# Fitting a minibinder to a HicB antitoxin

How do you grip a surface that mixes exposed aromatic rings, a strand's backbone and charges of both signs? That was the chemical problem posed by this site on a type II toxin-antitoxin system HicB family antitoxin from Streptomycetaceae. Every structure and outcome here came from computation, with no affinity measured.

Target: MSTHYETRLYRIGRWWAVDVPELAIHTQCRTLDEAEDMARDAIGEALGIRPETVDLRLVVPEIAGLLESVLVARRERAAAEAAERTALADAARTLSEDLQMSPGDACRLLGVSQQEMSQLSRAARASADARPRLLGPPNSSGAAHPRQQRPTPPPRPRWAVADDARSLHGGA

Starting minibinder: MSEEVLEQIRKKAEQALDFVERAEIKNPTIRIIYRKSKDGPDRLYNVVVPNKEEDIPGISIKEDEDGNIEVEIRV

The binder's first helix lay against target W15, its second strand ran beside target H26, and its sheet faced the acidic target residues D41 and E45. Each round mutated the parent sequence, meaning the best design so far.

## Round 1: D18N

Binder D18, in the first helix, formed a salt bridge with target R14 and a hydrogen bond with target W15. The predicted effect of D18N on binding, judged against the parent sequence, was a large reduction. No reliable pose emerged. Asparagine keeps the size but drops the charge, suggesting that the charge mattered.

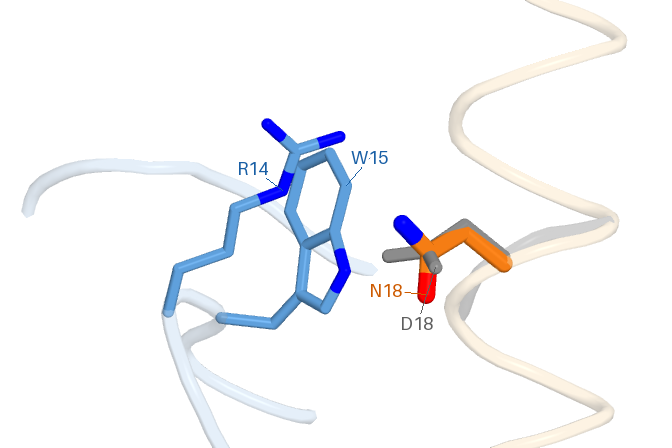
D18N laid onto the parent's pose near target R14 and W15, with the old side chain gray, the new one orange and target residues blue. Only one of the repeated predictions is pictured each time, with dashes for its possible hydrogen bonds; the discussion ignores those that don't recur across predictions.

## Round 2: A16N

Binder A16, on the same helix, only grazed target Q28. The way I see it, A16N was a large loss for predicted binding. The binder could not be placed with confidence, perhaps because this spot had little room beyond a methyl group.

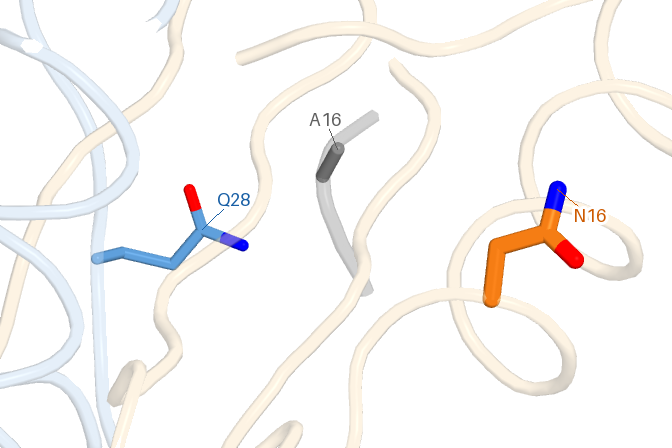
A16N laid onto the parent's pose, beside target Q28.

## Round 3: A16P, F19L and I25A

Near binder A16, helix residue F19 rested against target W15, A17, H26, T27 and Q28, while the binder's loop residue I25 met target H26. For this trio, predicted binding was far lower, with no dependable pose. Proline can disrupt a helix and the other mutations removed nonpolar surface, so any could have contributed.

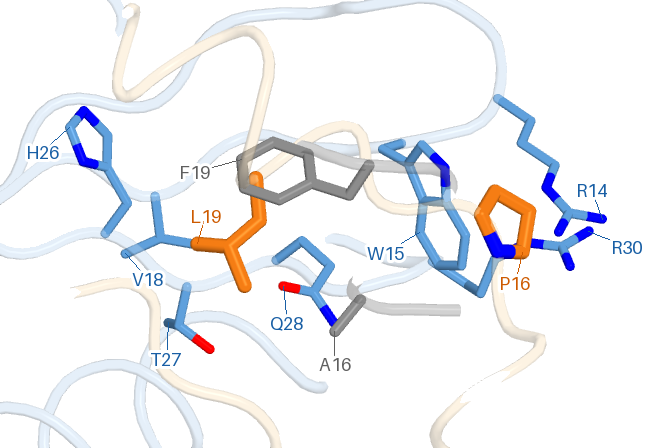
F19L and A16P laid onto the parent's pose, with target W15, H26, T27 and Q28 among the neighbors.

## Round 4: Q15M, R31Y and R35N

Binder Q15 leaned on target W15 from the helix, and first-strand residues R31 and R35 both formed salt bridges with target E45. The modelled effect on binding was a steep reduction, and the pose became uncertain. Removing two positive charges opposite a glutamate was a plausible cause, though Q15M came along too.

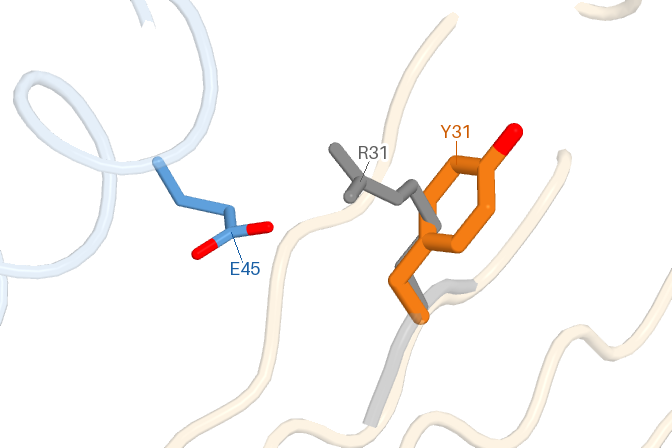
R31Y laid onto the parent's pose, near target E45.

## Round 5: A16R and I25W

Binder A16 skimmed target Q28, and binder I25 lay against target H26. I read this pair as a heavy loss for predicted binding. No convincing complex formed. Both mutations added bulk, and either might have crowded the interface.

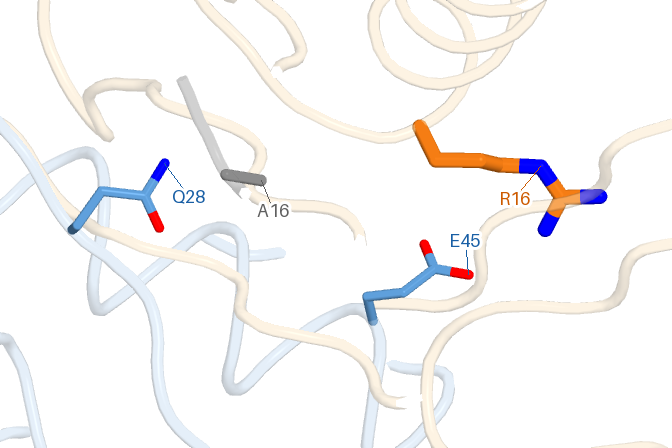
A16R laid onto the parent's pose, with target Q28 and E45.

## Round 6: F19Y, R35E and R43Y

Binder F19 sat in the patch around target W15, while strand residues R35 and R43 paired with target E45 and D41, respectively. For these mutations, computed binding was much lower, without a trustworthy pose. R35E probably turned attraction into repulsion, but the other two could share the blame.

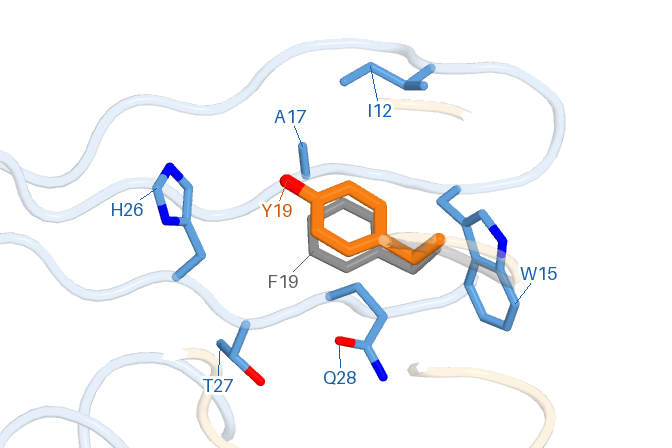
F19Y laid onto the parent's pose, among target I12, W15, A17, H26, T27 and Q28.

## Round 7: A23E

Binder A23, late in the first helix, touched target I12. The predicted effect of A23E on binding was a large reduction, again leaving the placement unresolved. A carboxylate likely made a poor neighbor for that hydrocarbon side chain.

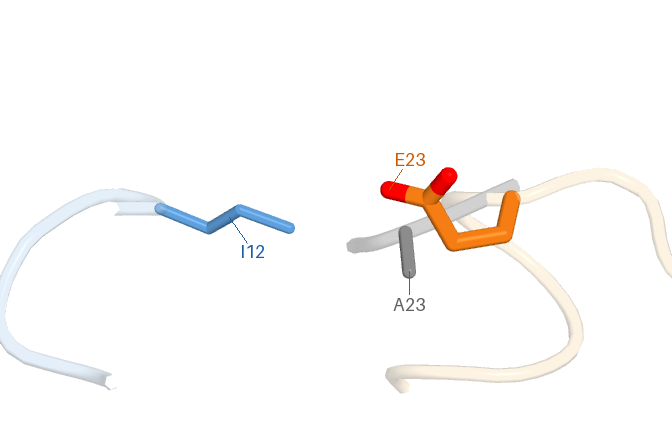
A23E beside target I12.

## Round 8: D18E and I33F

Binder D18 engaged target R14 and W15, and first-strand residue I33 lay against target E45. As I see it, the pair was a gain for predicted binding, and it became the parent sequence.

Binder E18 now rested on target W15, though without the old salt bridge or hydrogen bond, and F33 still met target E45. Binder R22 reached target I12, while a few contacts elsewhere faded. The longer glutamate may have covered the tryptophan better, but this round could not separate the mutations.

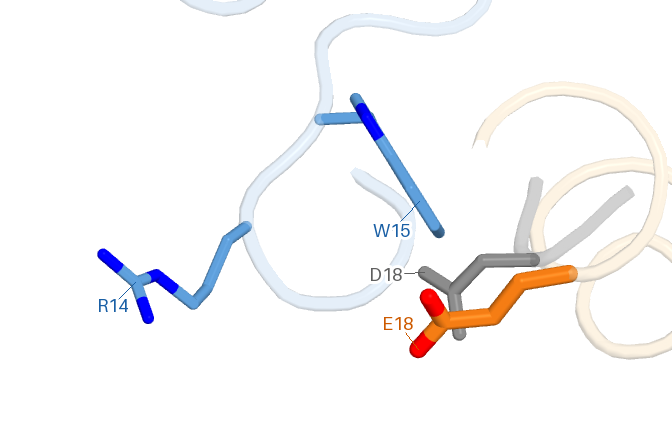
D18E with target R14 and W15.

## Round 9: V48I

Binder V48, in the second strand, touched target H26 and shared a backbone hydrogen bond with it. For V48I, predicted binding was higher, and the mutation was kept. Both interactions persisted, while binder F19 lost touch with target T27. Isoleucine suits strands and adds a little nonpolar surface, but the contacts did not explain the gain.

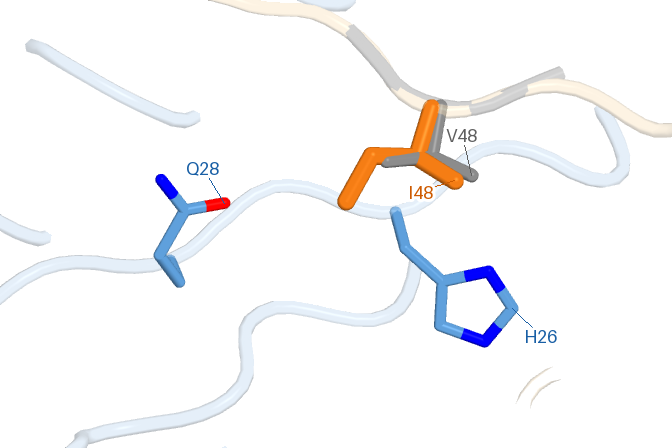
V48I with target H26 and Q28.

## Round 10: Q15E and R43H

Binder Q15 lay against target W15, and binder R43 formed a salt bridge with target D41. The computed effect on binding was roughly neutral, so the parent sequence stayed. Binder E15 kept the tryptophan contact and added a hydrogen bond to target Q28, while H43 held target D41 by a hydrogen bond instead. A gain and a loss may have cancelled, or neither mattered much.

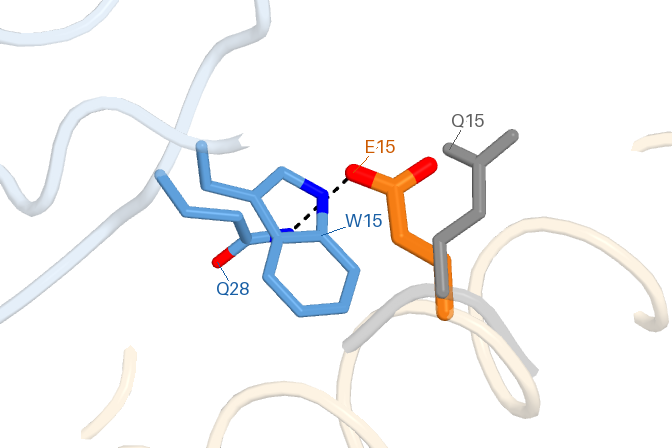
Q15E with target W15 and Q28.

## Round 11: Q15D, R22A and V49S

Binder Q15 rested on target W15. Helix residue R22 only brushed target I12 and G13, as second-strand V49 did target A24 and I25. To my eye, the trio was a gain for predicted binding, and all three were carried forward.

Binder D15 kept the ring contact, hydrogen-bonded to target W15 and Q28, and formed a salt bridge with target R30. Binder A22 settled against target W15, while S49 stayed marginal. The aspartate's polar network was an appealing explanation, although it was not tested alone.

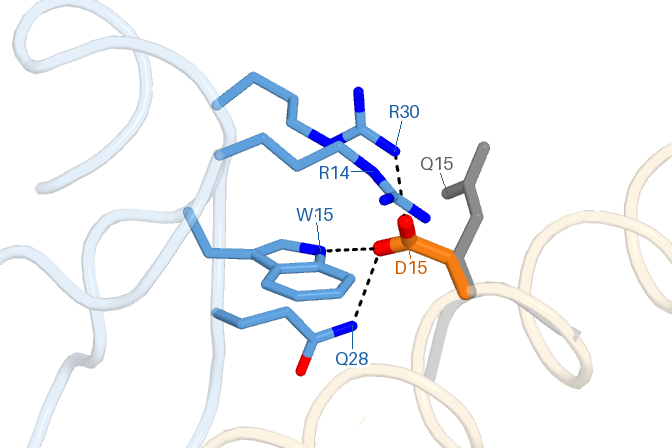
Q15D with target R14, W15, Q28 and R30.

## Round 12: D15E and V47D

Binder D15 held that network, and second-strand V47 nestled against target I25, A42 and E45. For this pair, modelled binding was far lower. The pose shifted, binder E15 kept only its contact with target W15, and D47 hydrogen-bonded to the backbone of target H26. Since glutamate at 15 had been tolerated in round 10, I suspect the charge placed in valine's largely nonpolar niche.

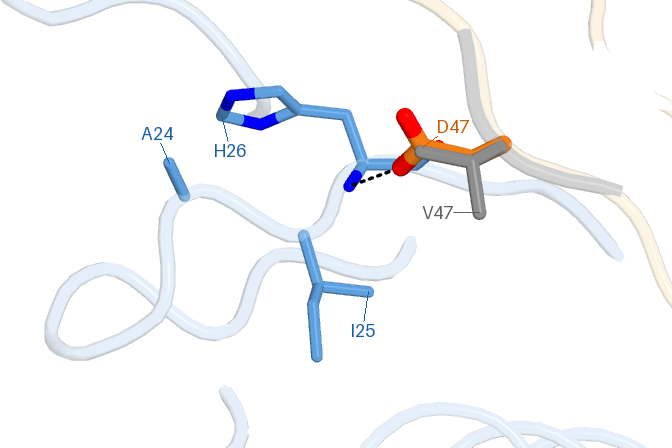
V47D with target A24, I25 and H26, the old binder laid onto the new pose.

## Round 13: D15A, E18Y and F33Y

Binder D15 and E18 both touched target W15 and by now formed salt bridges with target R30 and R14, respectively. Binder F33 met target E45. The predicted effect on binding was a large reduction.

The pose moved and both bridges vanished. Binder A15 still touched target W15, Y18 hardly did, and Y33 stayed on target E45. Losing both helix acids probably hurt, consistent with D18N.

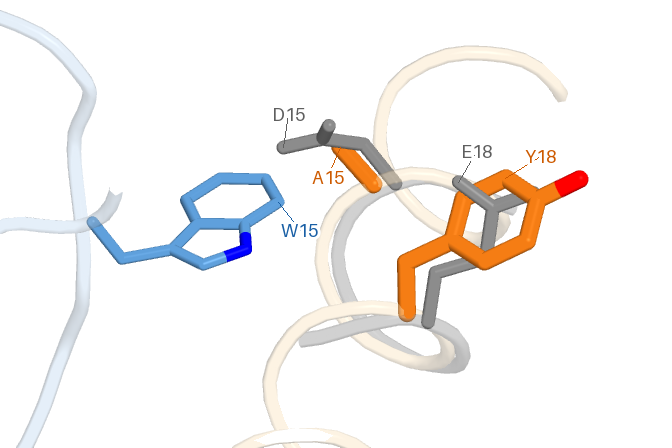
D15A and E18Y near target W15, the old binder laid onto the new pose.

## Round 14: A16F

Binder A16 still made only glancing contact with target Q28. I count A16F as a large loss for predicted binding. The ring pressed against target Q28 and new contacts appeared elsewhere, so the contacts alone did not explain it. Every replacement tried here was in a much worse design, suggesting a need for a small, helix-friendly residue.

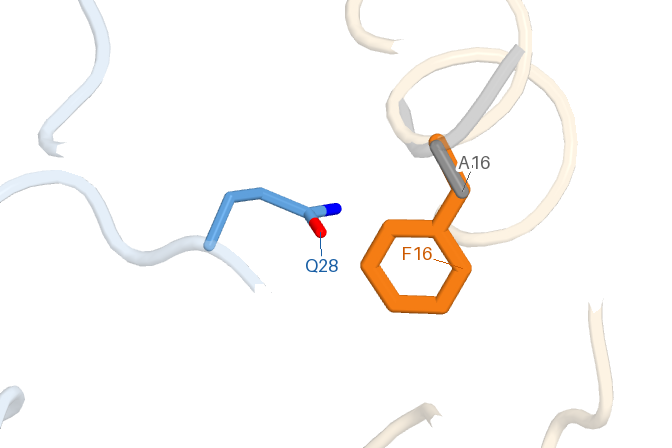
A16F beside target Q28.

## Round 15: F19L and N46D

Binder F19 touched target W15, A17 and Q28, and second-strand N46 hydrogen-bonded to target T27 and Q28. For this pair, predicted binding was lower. Binder D46 kept those bonds and added another to target T27, but L19 no longer reached target W15. Binder D15 lost its hydrogen bonds and A22 its tryptophan contact. The smaller leucine may have loosened the helix's fit, though N46D could have contributed.

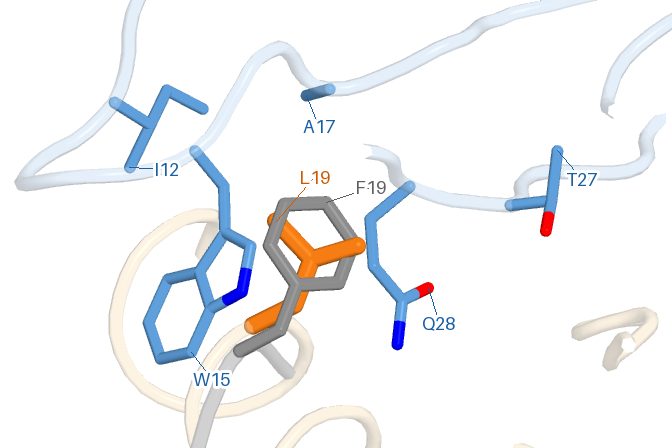
F19L with target I12, W15, A17, T27 and Q28.

## Round 16: V47S and P50V

Binder V47 filled the niche by target I25, A42 and E45, while P50, further along the strand, grazed target A24. The modelled effect on binding was a sharp reduction. The pose shifted, with binder S47 just skimming target H26 and T27, and V50 making no lasting contact. As in round 12, a polar residue at 47 was the likely problem, but it was not isolated.

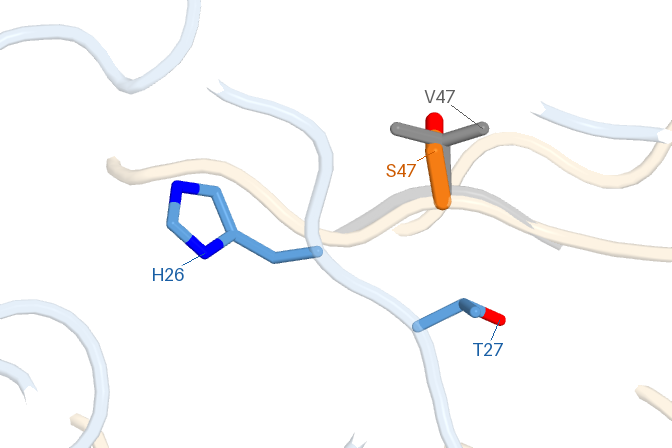
V47S with target H26 and T27, the old binder laid onto the new pose.

## Round 17: F33I

Binder F33 lay against target E45. The way I see it, F33I was a non-event for predicted binding, and the parent sequence stayed. Isoleucine made the same contact, and binder R31 regained its salt bridge to target E45. This hinted that D18E had driven the gain in round 8, although the background had since changed.

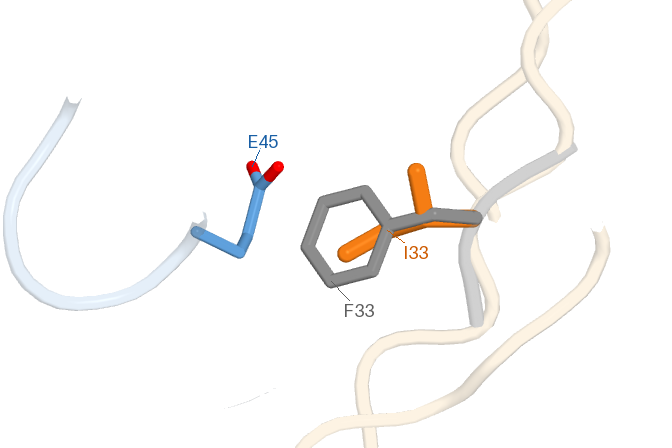
F33I beside target E45.

## What this target wants

The best design came from round 11 and carried Q15D, D18E, R22A, I33F, V48I and V49S. It was predicted to bind far better than the start, with a confidently modelled interface.

Final sequence: MSEEVLEQIRKKAEDALEFVEAAEIKNPTIRIFYRKSKDGPDRLYNVISPNKEEDIPGISIKEDEDGNIEVEIRV

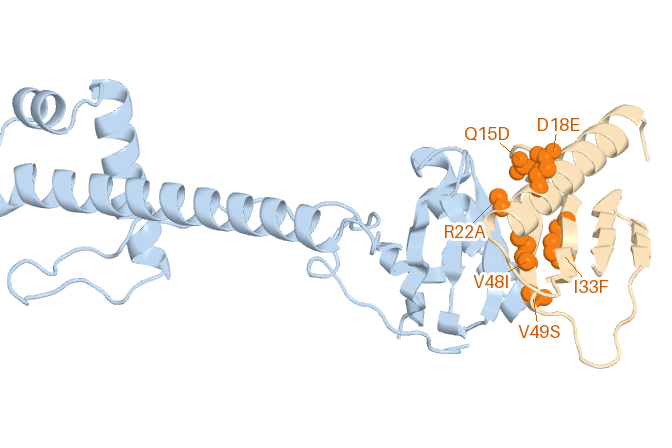
The final complex, with the target pale blue, the binder pale orange and side chains that differ from the start as orange spheres.

On the binder's helix, the predictions favor acids at 15 and 18 facing target R30 and R14, with F19 and A22 against target W15. They favor alanine at 16 and disfavor glutamate at 23. In the following loop, binder I25 rested on target H26 and was never replaced alone.

On the binder's sheet, they favor nonpolar V47 in the niche by target I25 and A42, isoleucine at 48 against target H26, and N46 hydrogen-bonding to target T27 and Q28. Binder R35, R43 and Y45 addressed target D41 and E45, while position 33 accepted isoleucine or phenylalanine.

The predictions argue against neutralizing binder position 18 or enlarging 16. Less directly, since these mutations came in groups, they also discourage replacing F19, making 47 polar or removing the positive charge at 35.